Engineer: The target is a Terrabacteria group protein containing an RNA polymerase sigma factor 70 region 4 type 2 domain, and the binder is a nanobody.

Target: MGSMDSLYAPPGHLTTAQVAQVLGTSPGAVRNLVYRGRLTRSGGTERRPWFAARDVAALDLDRRTRQSA

Starting nanobody: EVQLVESGGGLVQAGDSLRLSCTASGRTFSVGGMAWFRQAPGKEREFVSVIQWSSGRTDYADSVRGRFSISADSAKNTVYLQMNSLKPEDTAVYYCAVNEVTINRPSGSVSRKIHWGQGTQVTVSS

Folding the sequences together gives this model.
Amino acid sequence: MGSMDSLYAPPGHLTTAQVAQVLGTSPGAVRNLVYRGRLTRSGGTERRPWFAARDVAALDLDRRTRQSA
Amino acid sequence: EVQLVESGGGLVQAGDSLRLSCTASGRTFSVGGMAWFRQAPGKEREFVSVIQWSSGRTDYADSVRGRFSISADSAKNTVYLQMNSLKPEDTAVYYCAVNEVTINRPSGSVSRKIHWGQGTQVTVSS
Repeated sequence: MGSMDSLYAPPGHLTTAQVAQVLGTSPGAVRNLVYRGRLTRSGGTERRPWFAARDVAALDLDRRTRQSA
Repeated sequence: EVQLVESGGGLVQAGDSLRLSCTASGRTFSVGGMAWFRQAPGKEREFVSVIQWSSGRTDYADSVRGRFSISADSAKNTVYLQMNSLKPEDTAVYYCAVNEVTINRPSGSVSRKIHWGQGTQVTVSS
């Protein structure tokens, strides 16, 4: 377990921090999306959730059109 | 690479229905949903509808809400857009799009790219 291993998810998955990078937002905002049911974890634990990259990609697509308006 | 093919466009009268389809092929492992956009002559491309097929989550532009319905056959990487009560204002080229997200190892940074289809023409006459 290197110093960066805690930031990595299994192949095809993103950590909260990586989701924040995709969405252009903060990890706190990502946790709020999960709380509100806008994004659902696909693995990991409540403390270290993982999100399917394809689900995040689809959410990002929708949010980008809303934000650019 | 990911390739998208739309079909189902045509010329119809106001009040009619059309069903569009979009199929993704090629490198589709990161495809978890699709969106429809449209572009009328002289206007910018605008969002129409989106579906995340693993969750079933959908959304629509206000201008089409209640008239258009999006659905998916995720096993075939295909999305359908049922367009009811069509209006002349719906006349446009309709495009499907997918967002591909990849993780750059070893840095852990993320890359994203929108892939677009060639489009299908929908024309609604009064």

Where is the site?

Analyst: It spans a target loop around Leu14, a helix from Gln18 to Leu23, and a helical stretch from Ala53 to Ser68. Numbering is sequential along each chain, not an antibody scheme. All structures and binding effects here come from computation rather than measurement.

Engineer: Each step modifies the template, the best design so far. What does Ala97Pro/Pro106Thr do?

Analyst: In CDR3, Ala97 grazes target Leu61, and the backbone of Pro106 hydrogen-bonds to target Tyr8. The variant scores far below the template, with no reliable pose. Adding one proline and removing another may reshape the loop, but the effects cannot be separated.

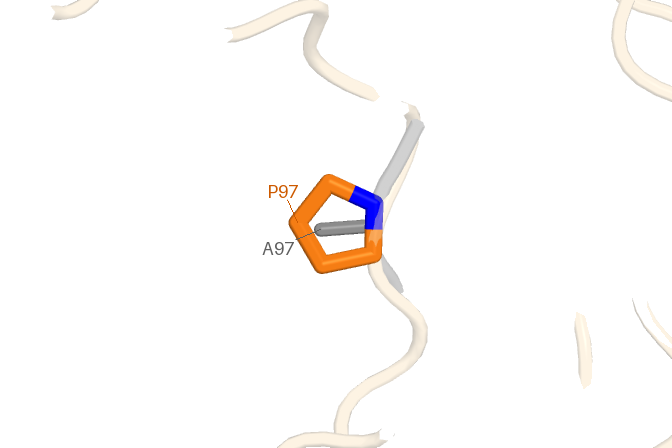
Ala97Pro, with no target residue near enough to draw; close-ups show old side chains in gray, new ones in orange and target residues in blue. The close-ups each come from a single predicted structure, whose polar contacts are dashed; the text counts only contacts that most of the models share.

Engineer: And Gly32Pro, in CDR1?

Analyst: Gly32 lightly touches target Arg54 and Ala58. This replacement is predicted to impair binding severely, leaving the pose uncertain. The position probably needs glycine's small size or backbone freedom.

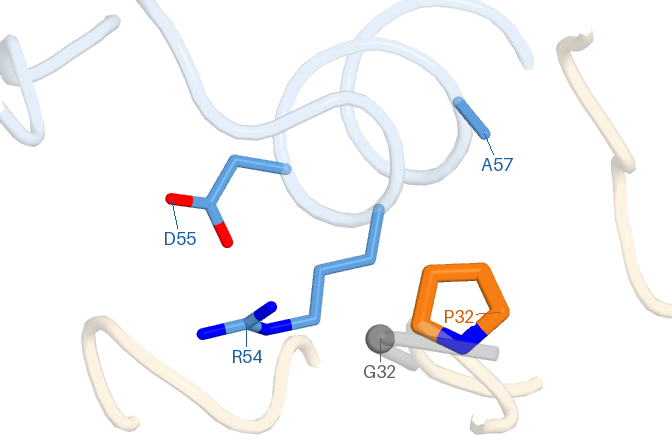
Gly32Pro with target Arg54, Asp55 and Ala57.

Engineer: What about Arg112Asp, in CDR3?

Analyst: Arg112 packs against target Val22, hydrogen-bonds to its backbone, and forms a salt bridge with target Asp60, near the like-charged target Arg64. Predicted binding is sharply reduced, and no dependable pose emerges. Aspartate likely loses those polar bonds and repels Asp60.

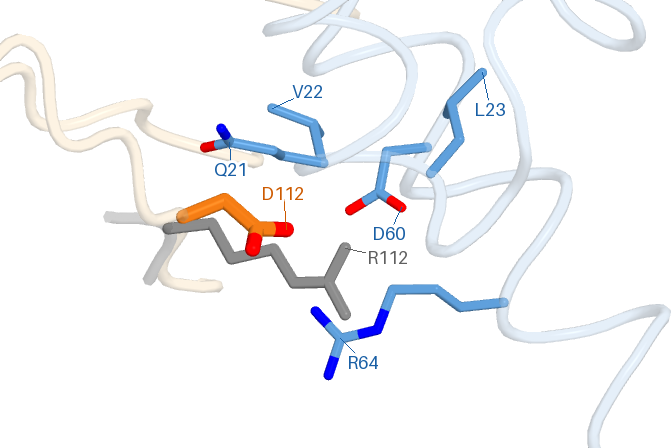
Arg112Asp with target Val22, Asp60 and Arg64.

Engineer: And Arg112Lys?

Analyst: Starting from the same arginine contacts, this ranks better and becomes the template. Lysine keeps the backbone bond to target Val22 and the salt bridge, and now packs against target Asp60 instead of Val22. Positive charge seems important, and the slimmer lysine may fit more easily.

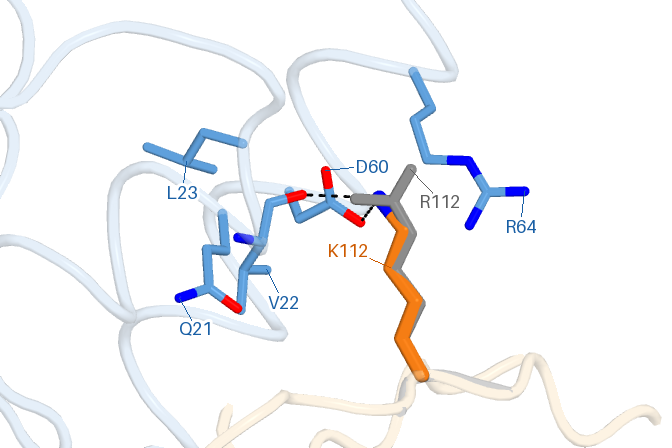
Arg112Lys with target Val22, Asp60 and Arg64.

Engineer: How does Ser30Gln/Asn99Glu/Gly108Asp fare?

Analyst: Ser30 in CDR1 brushes target Arg54. In CDR3, Asn99 rests on target Ala57 and hydrogen-bonds to its backbone and to target Asp60, while Gly108's backbone bonds to target Gln18. The variant is a much poorer predicted binder, with no trustworthy pose. Glutamate beside Asp60 is a plausible cause, though losing the glycine could also matter.

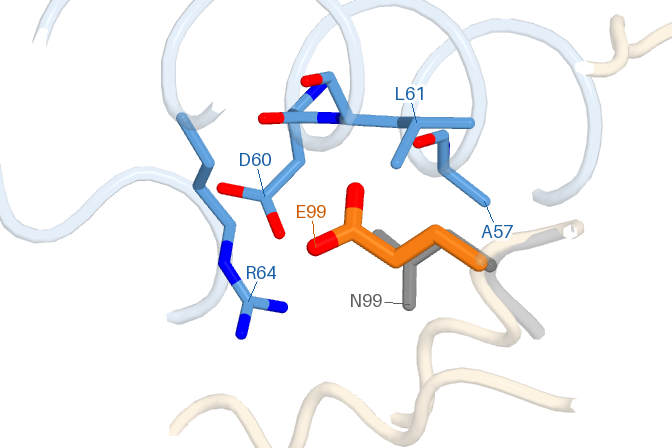
Asn99Glu with target Ala57, Asp60, Leu61 and Arg64.

Engineer: What happens with Gln52Phe/Ser107Thr?

Analyst: Gln52 in CDR2 lies against target Ala58 and hydrogen-bonds to target Asp62; Ser107 in CDR3 has no stable contact. The pair scores above the template and is carried forward. Phe52 packs on target Ala58 and Leu59, and Thr107 grazes target Ser3. Binder Phe47 and Asp59 gain packing on target Asp62, as does binder Asn99 on target Leu61. Covering nonpolar helix surface may outweigh the lost hydrogen bond, although neither replacement appears alone.

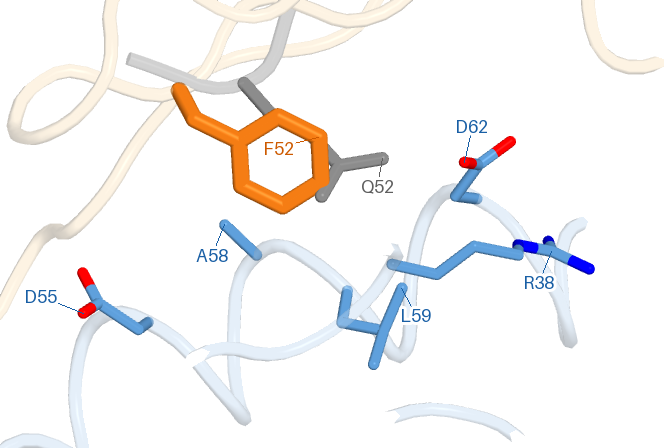
Gln52Phe with target Ala58, Leu59 and Asp62.

Engineer: What about Thr102Ile/Arg105Tyr/Pro106Ser, all in CDR3?

Analyst: Of these, only Arg105 has a persistent contact in this template, a hydrogen bond to the backbone of target Ala9. Predicted binding is improved, so all three stay. Tyr105 packs against target Pro11 and bonds to the backbone of target Gly12, and binder Val101 gains target Ala53. Ile102 and Ser106 make no steady contact. An aromatic ring suits a proline surface, but the other replacements might help by shaping the loop.

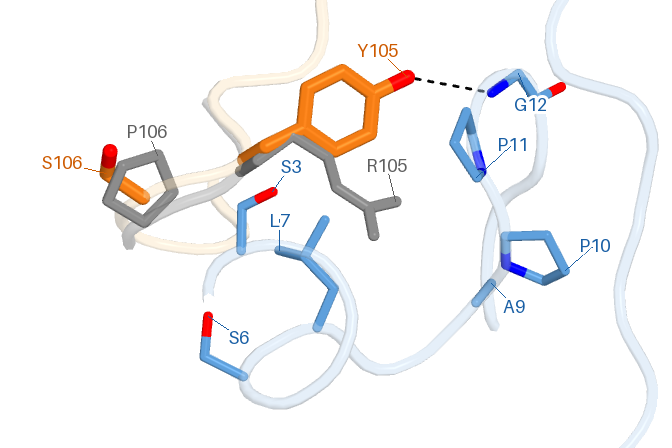
Arg105Tyr/Pro106Ser with target Ala9, Pro10, Pro11 and Gly12.

Engineer: And Ser54His/Arg57Glu/Val101Glu?

Analyst: In CDR2, Ser54 hydrogen-bonds to target Asp55, and Arg57 sits near the like-charged target Arg38. Val101 nestles among target Leu14, Val22, Ala53 and Ala57. This combination ranks far worse and has no convincing pose. Burying glutamate in that nonpolar patch is the likeliest cost, though it is not isolated.

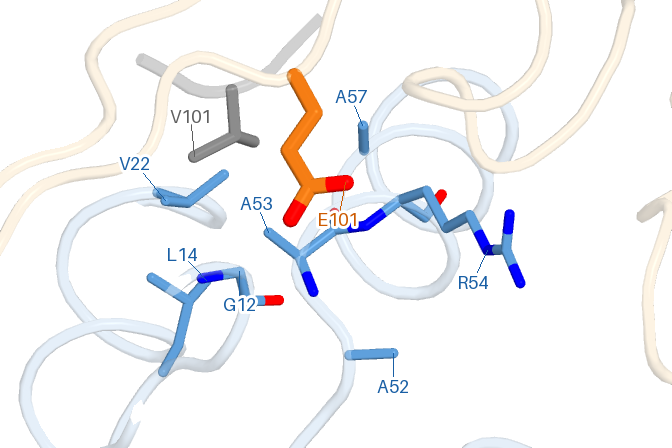
Val101Glu with target Leu14, Val22, Ala53 and Ala57.

Engineer: How about Val50Lys/Phe52Leu/Arg57Ser, in CDR2?

Analyst: Val50 leans on target Asp62, Phe52 covers target Ala58 and Leu59, and Arg57 is still near target Arg38. Together the replacements are predicted to impair binding. Lys50 bonds to the backbone of target Leu59, Leu52 keeps only Ala58, and Ser57 has no stable partner. Binder Asp59 also loses its packing on target Asp62. The reduced packing may cost more than the new bond and relieved repulsion return.

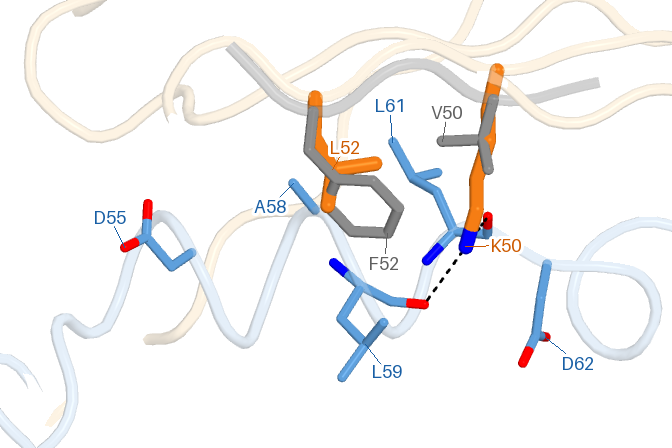
Val50Lys/Phe52Leu with target Ala58, Leu59, Leu61 and Asp62.

Engineer: What does Phe29Tyr/Phe52Ile/Ser54Ala do?

Analyst: Phe29 in CDR1 skims target Arg54, Phe52 has those same partners, and Ser54 bonds to target Asp55. The result scores below the template. Tyr29 still skims Arg54, Ile52 loses target Leu59, and Ala54 cannot make serine's hydrogen bond. Binder Asp59 again loses target Asp62, binder Ile114 trades target Leu61 for Arg64, and binder Arg57 nears the like-charged target Arg66. Aliphatic residues at 52 seem to cover less than phenylalanine, but the lost bond may contribute too.

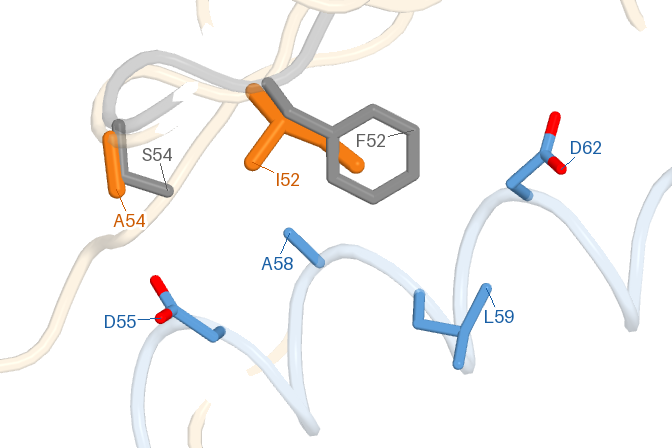
Phe52Ile/Ser54Ala with target Asp55, Ala58 and Leu59.

Engineer: And Val31Thr/Asn99Leu/Ile114Leu?

Analyst: Val31 in CDR1 grazes target Arg54. Asn99 packs on target Ala57 and Leu61, with its bonds to Ala57 and Asp60, and Ile114 in CDR3 also rests on Leu61. This is a better predicted binder and the new template. Leu99 packs against target Ala57, Asp60, Leu61 and Arg64, while Thr31 and Leu114 touch only lightly.

The pose shifts. Framework Phe47 gains packing on target Ser68 and Ala69 and a backbone bond to Ser68. Binder Ala35, Val50 and Phe52 lose target Leu61, Asp62 and Leu59, respectively. Leucine's broad fit along the helix may be the benefit, but the credit belongs to the set.

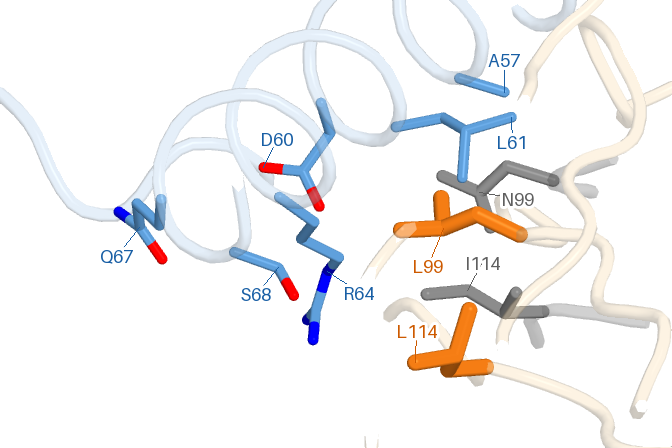
Asn99Leu/Ile114Leu with target Ala57, Asp60, Leu61 and Arg64.

Engineer: What about Ser111Gly, in CDR3?

Analyst: Ser111 has no lasting contact with the target. With glycine, predicted binding is greatly reduced. Gly111 has no steady contact either, but the pose moves and binder Phe47 loses target Ser68 and Ala69. Local contacts do not explain this; added flexibility may unsettle the loop between binder Val110 and Lys112.

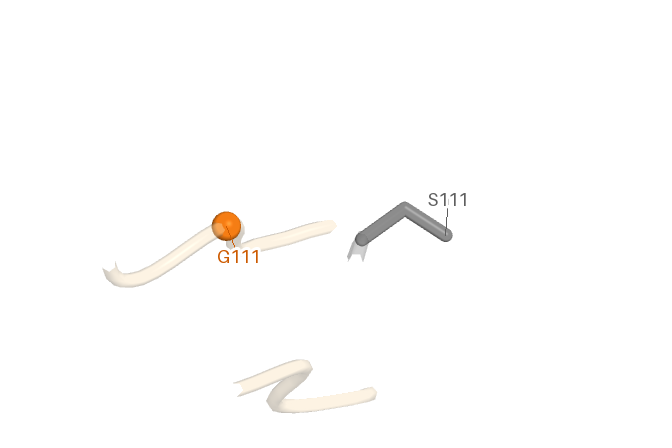
Ser111Gly, with no target residue near enough to draw.

Engineer: How does Thr31Ile/Leu99Asn/Tyr105Arg compare?

Analyst: Thr31 brushes target Arg54 and Ala57, Leu99 lies along the helix from target Ala57 to Arg64, and Tyr105 holds target Pro11 and Gly12. The variant ranks worse. Asn99 recovers its hydrogen bonds but packs less widely, Arg105 finds no steady partner, and Ile31 grazes only Arg54. In a shifted pose, binder Phe47 exchanges target Thr65 and Ser68 for Arg63, binder Ala35 regains target Leu61, and binder Phe29's backbone bonds to target Arg54. This supports the value of Leu99 and Tyr105 without separating them.

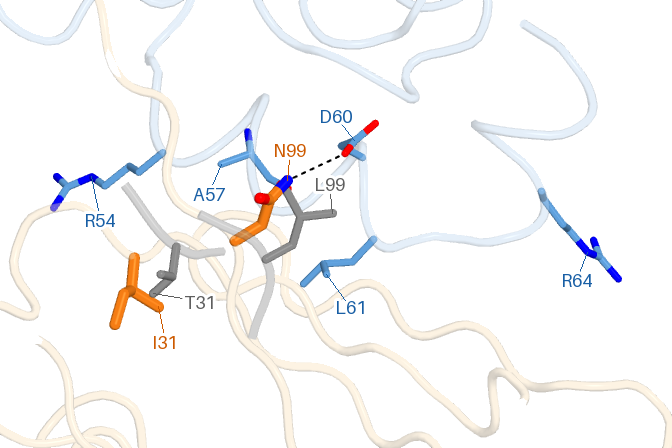
Leu99Asn/Thr31Ile with target Arg54, Ala57, Asp60, Leu61 and Arg64.

Engineer: And Phe29Glu/Trp53Phe?

Analyst: Phe29 just reaches target Arg54, and Trp53 in CDR2 has no consistent contact. Predicted binding is essentially unchanged, so the template stays. The new residues are equally peripheral, though binder Val101 gains packing on target Leu14. Neither position appears to carry much of the interface.

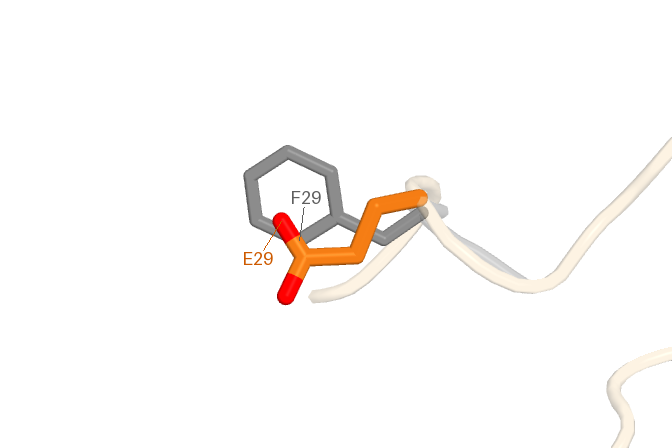
Phe29Glu, with no target residue near enough to draw.

Engineer: What happens with Val50Tyr/Leu99Trp/Ile103Thr?

Analyst: Val50 now packs on target Leu61 and Thr65, Leu99 on the same helix, and Ile103 in CDR3 on target Gly12 and Leu14. The variant scores far below the template, without a credible pose. The large rings may crowd the helix, and threonine offers Leu14 less nonpolar surface; any of these could be responsible.

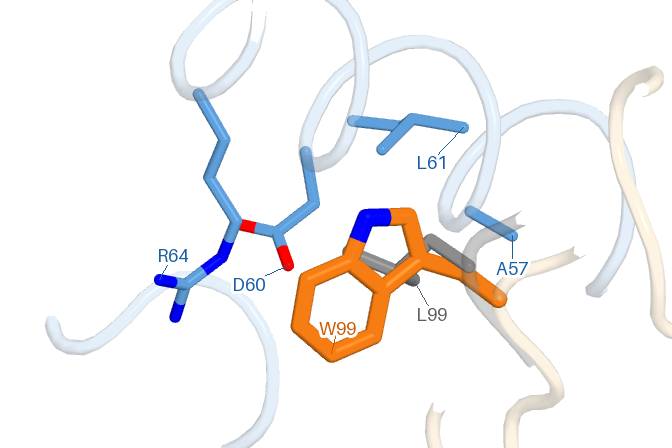
Leu99Trp with target Ala57, Asp60, Leu61 and Arg64.

Engineer: And Phe52Tyr/Val101Met/Lys112Arg?

Analyst: Phe52 now contacts target Ala58, Leu61 and Asp62, and Val101 contacts target Val22, Ala53 and Ala57. Lys112 bridges target Val22 and Asp60, near target Arg63 and Arg64. This ranks much worse, and the pose is unresolved. Arginine is compatible with the starting pose, so crowding by methionine or tyrosine's hydroxyl seems the likelier cause, though all three replacements add bulk.

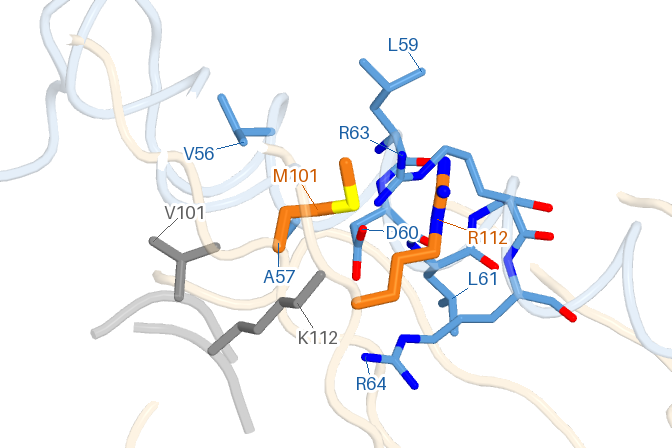
Lys112Arg/Val101Met with target Ala57, Asp60, Leu61 and Arg64.

Engineer: Which design is best overall?

Analyst: The one carrying Val31Thr/Gln52Phe/Asn99Leu/Thr102Ile/Arg105Tyr/Pro106Ser/Ser107Thr/Arg112Lys/Ile114Leu. It is a far better predicted binder than the start, with a confidently modelled interface.

Final nanobody: EVQLVESGGGLVQAGDSLRLSCTASGRTFSTGGMAWFRQAPGKEREFVSVIFWSSGRTDYADSVRGRFSISADSAKNTVYLQMNSLKPEDTAVYYCAVLEVIINYSTGSVSKKLHWGQGTQVTVSS

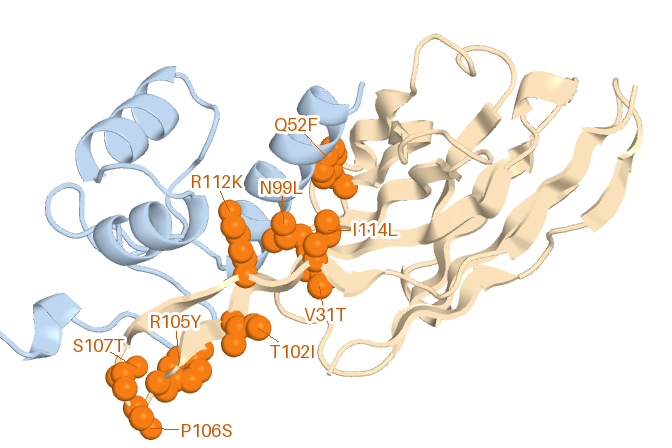
The final complex, with the target pale blue, the binder pale orange and side chains that differ from the start as orange spheres.

Engineer: So what does this target want from a binder?

Analyst: The predictions favor close nonpolar packing along the target helix from Ala53 to Ser68, supplied by binder Phe47, Val50, Phe52, Leu99 and Val101. Binder Ile103 and Tyr105 cover the target loop from Pro11 to Leu14, while binder Gly108 and Val110 meet the helix from target Gln18 to Val22. A positive residue at binder 112, preferably lysine, pairs with target Asp60, and binder Arg57 forms a salt bridge with target Asp62.

The clearest things to avoid are aspartate at binder 112, proline at 32 and glycine at 111. On evidence from combined replacements only, the predictions also disfavor glutamate at binder 99 or 101, bulkier side chains at 50, 99 or 101, and leucine, isoleucine or tyrosine in place of Phe52.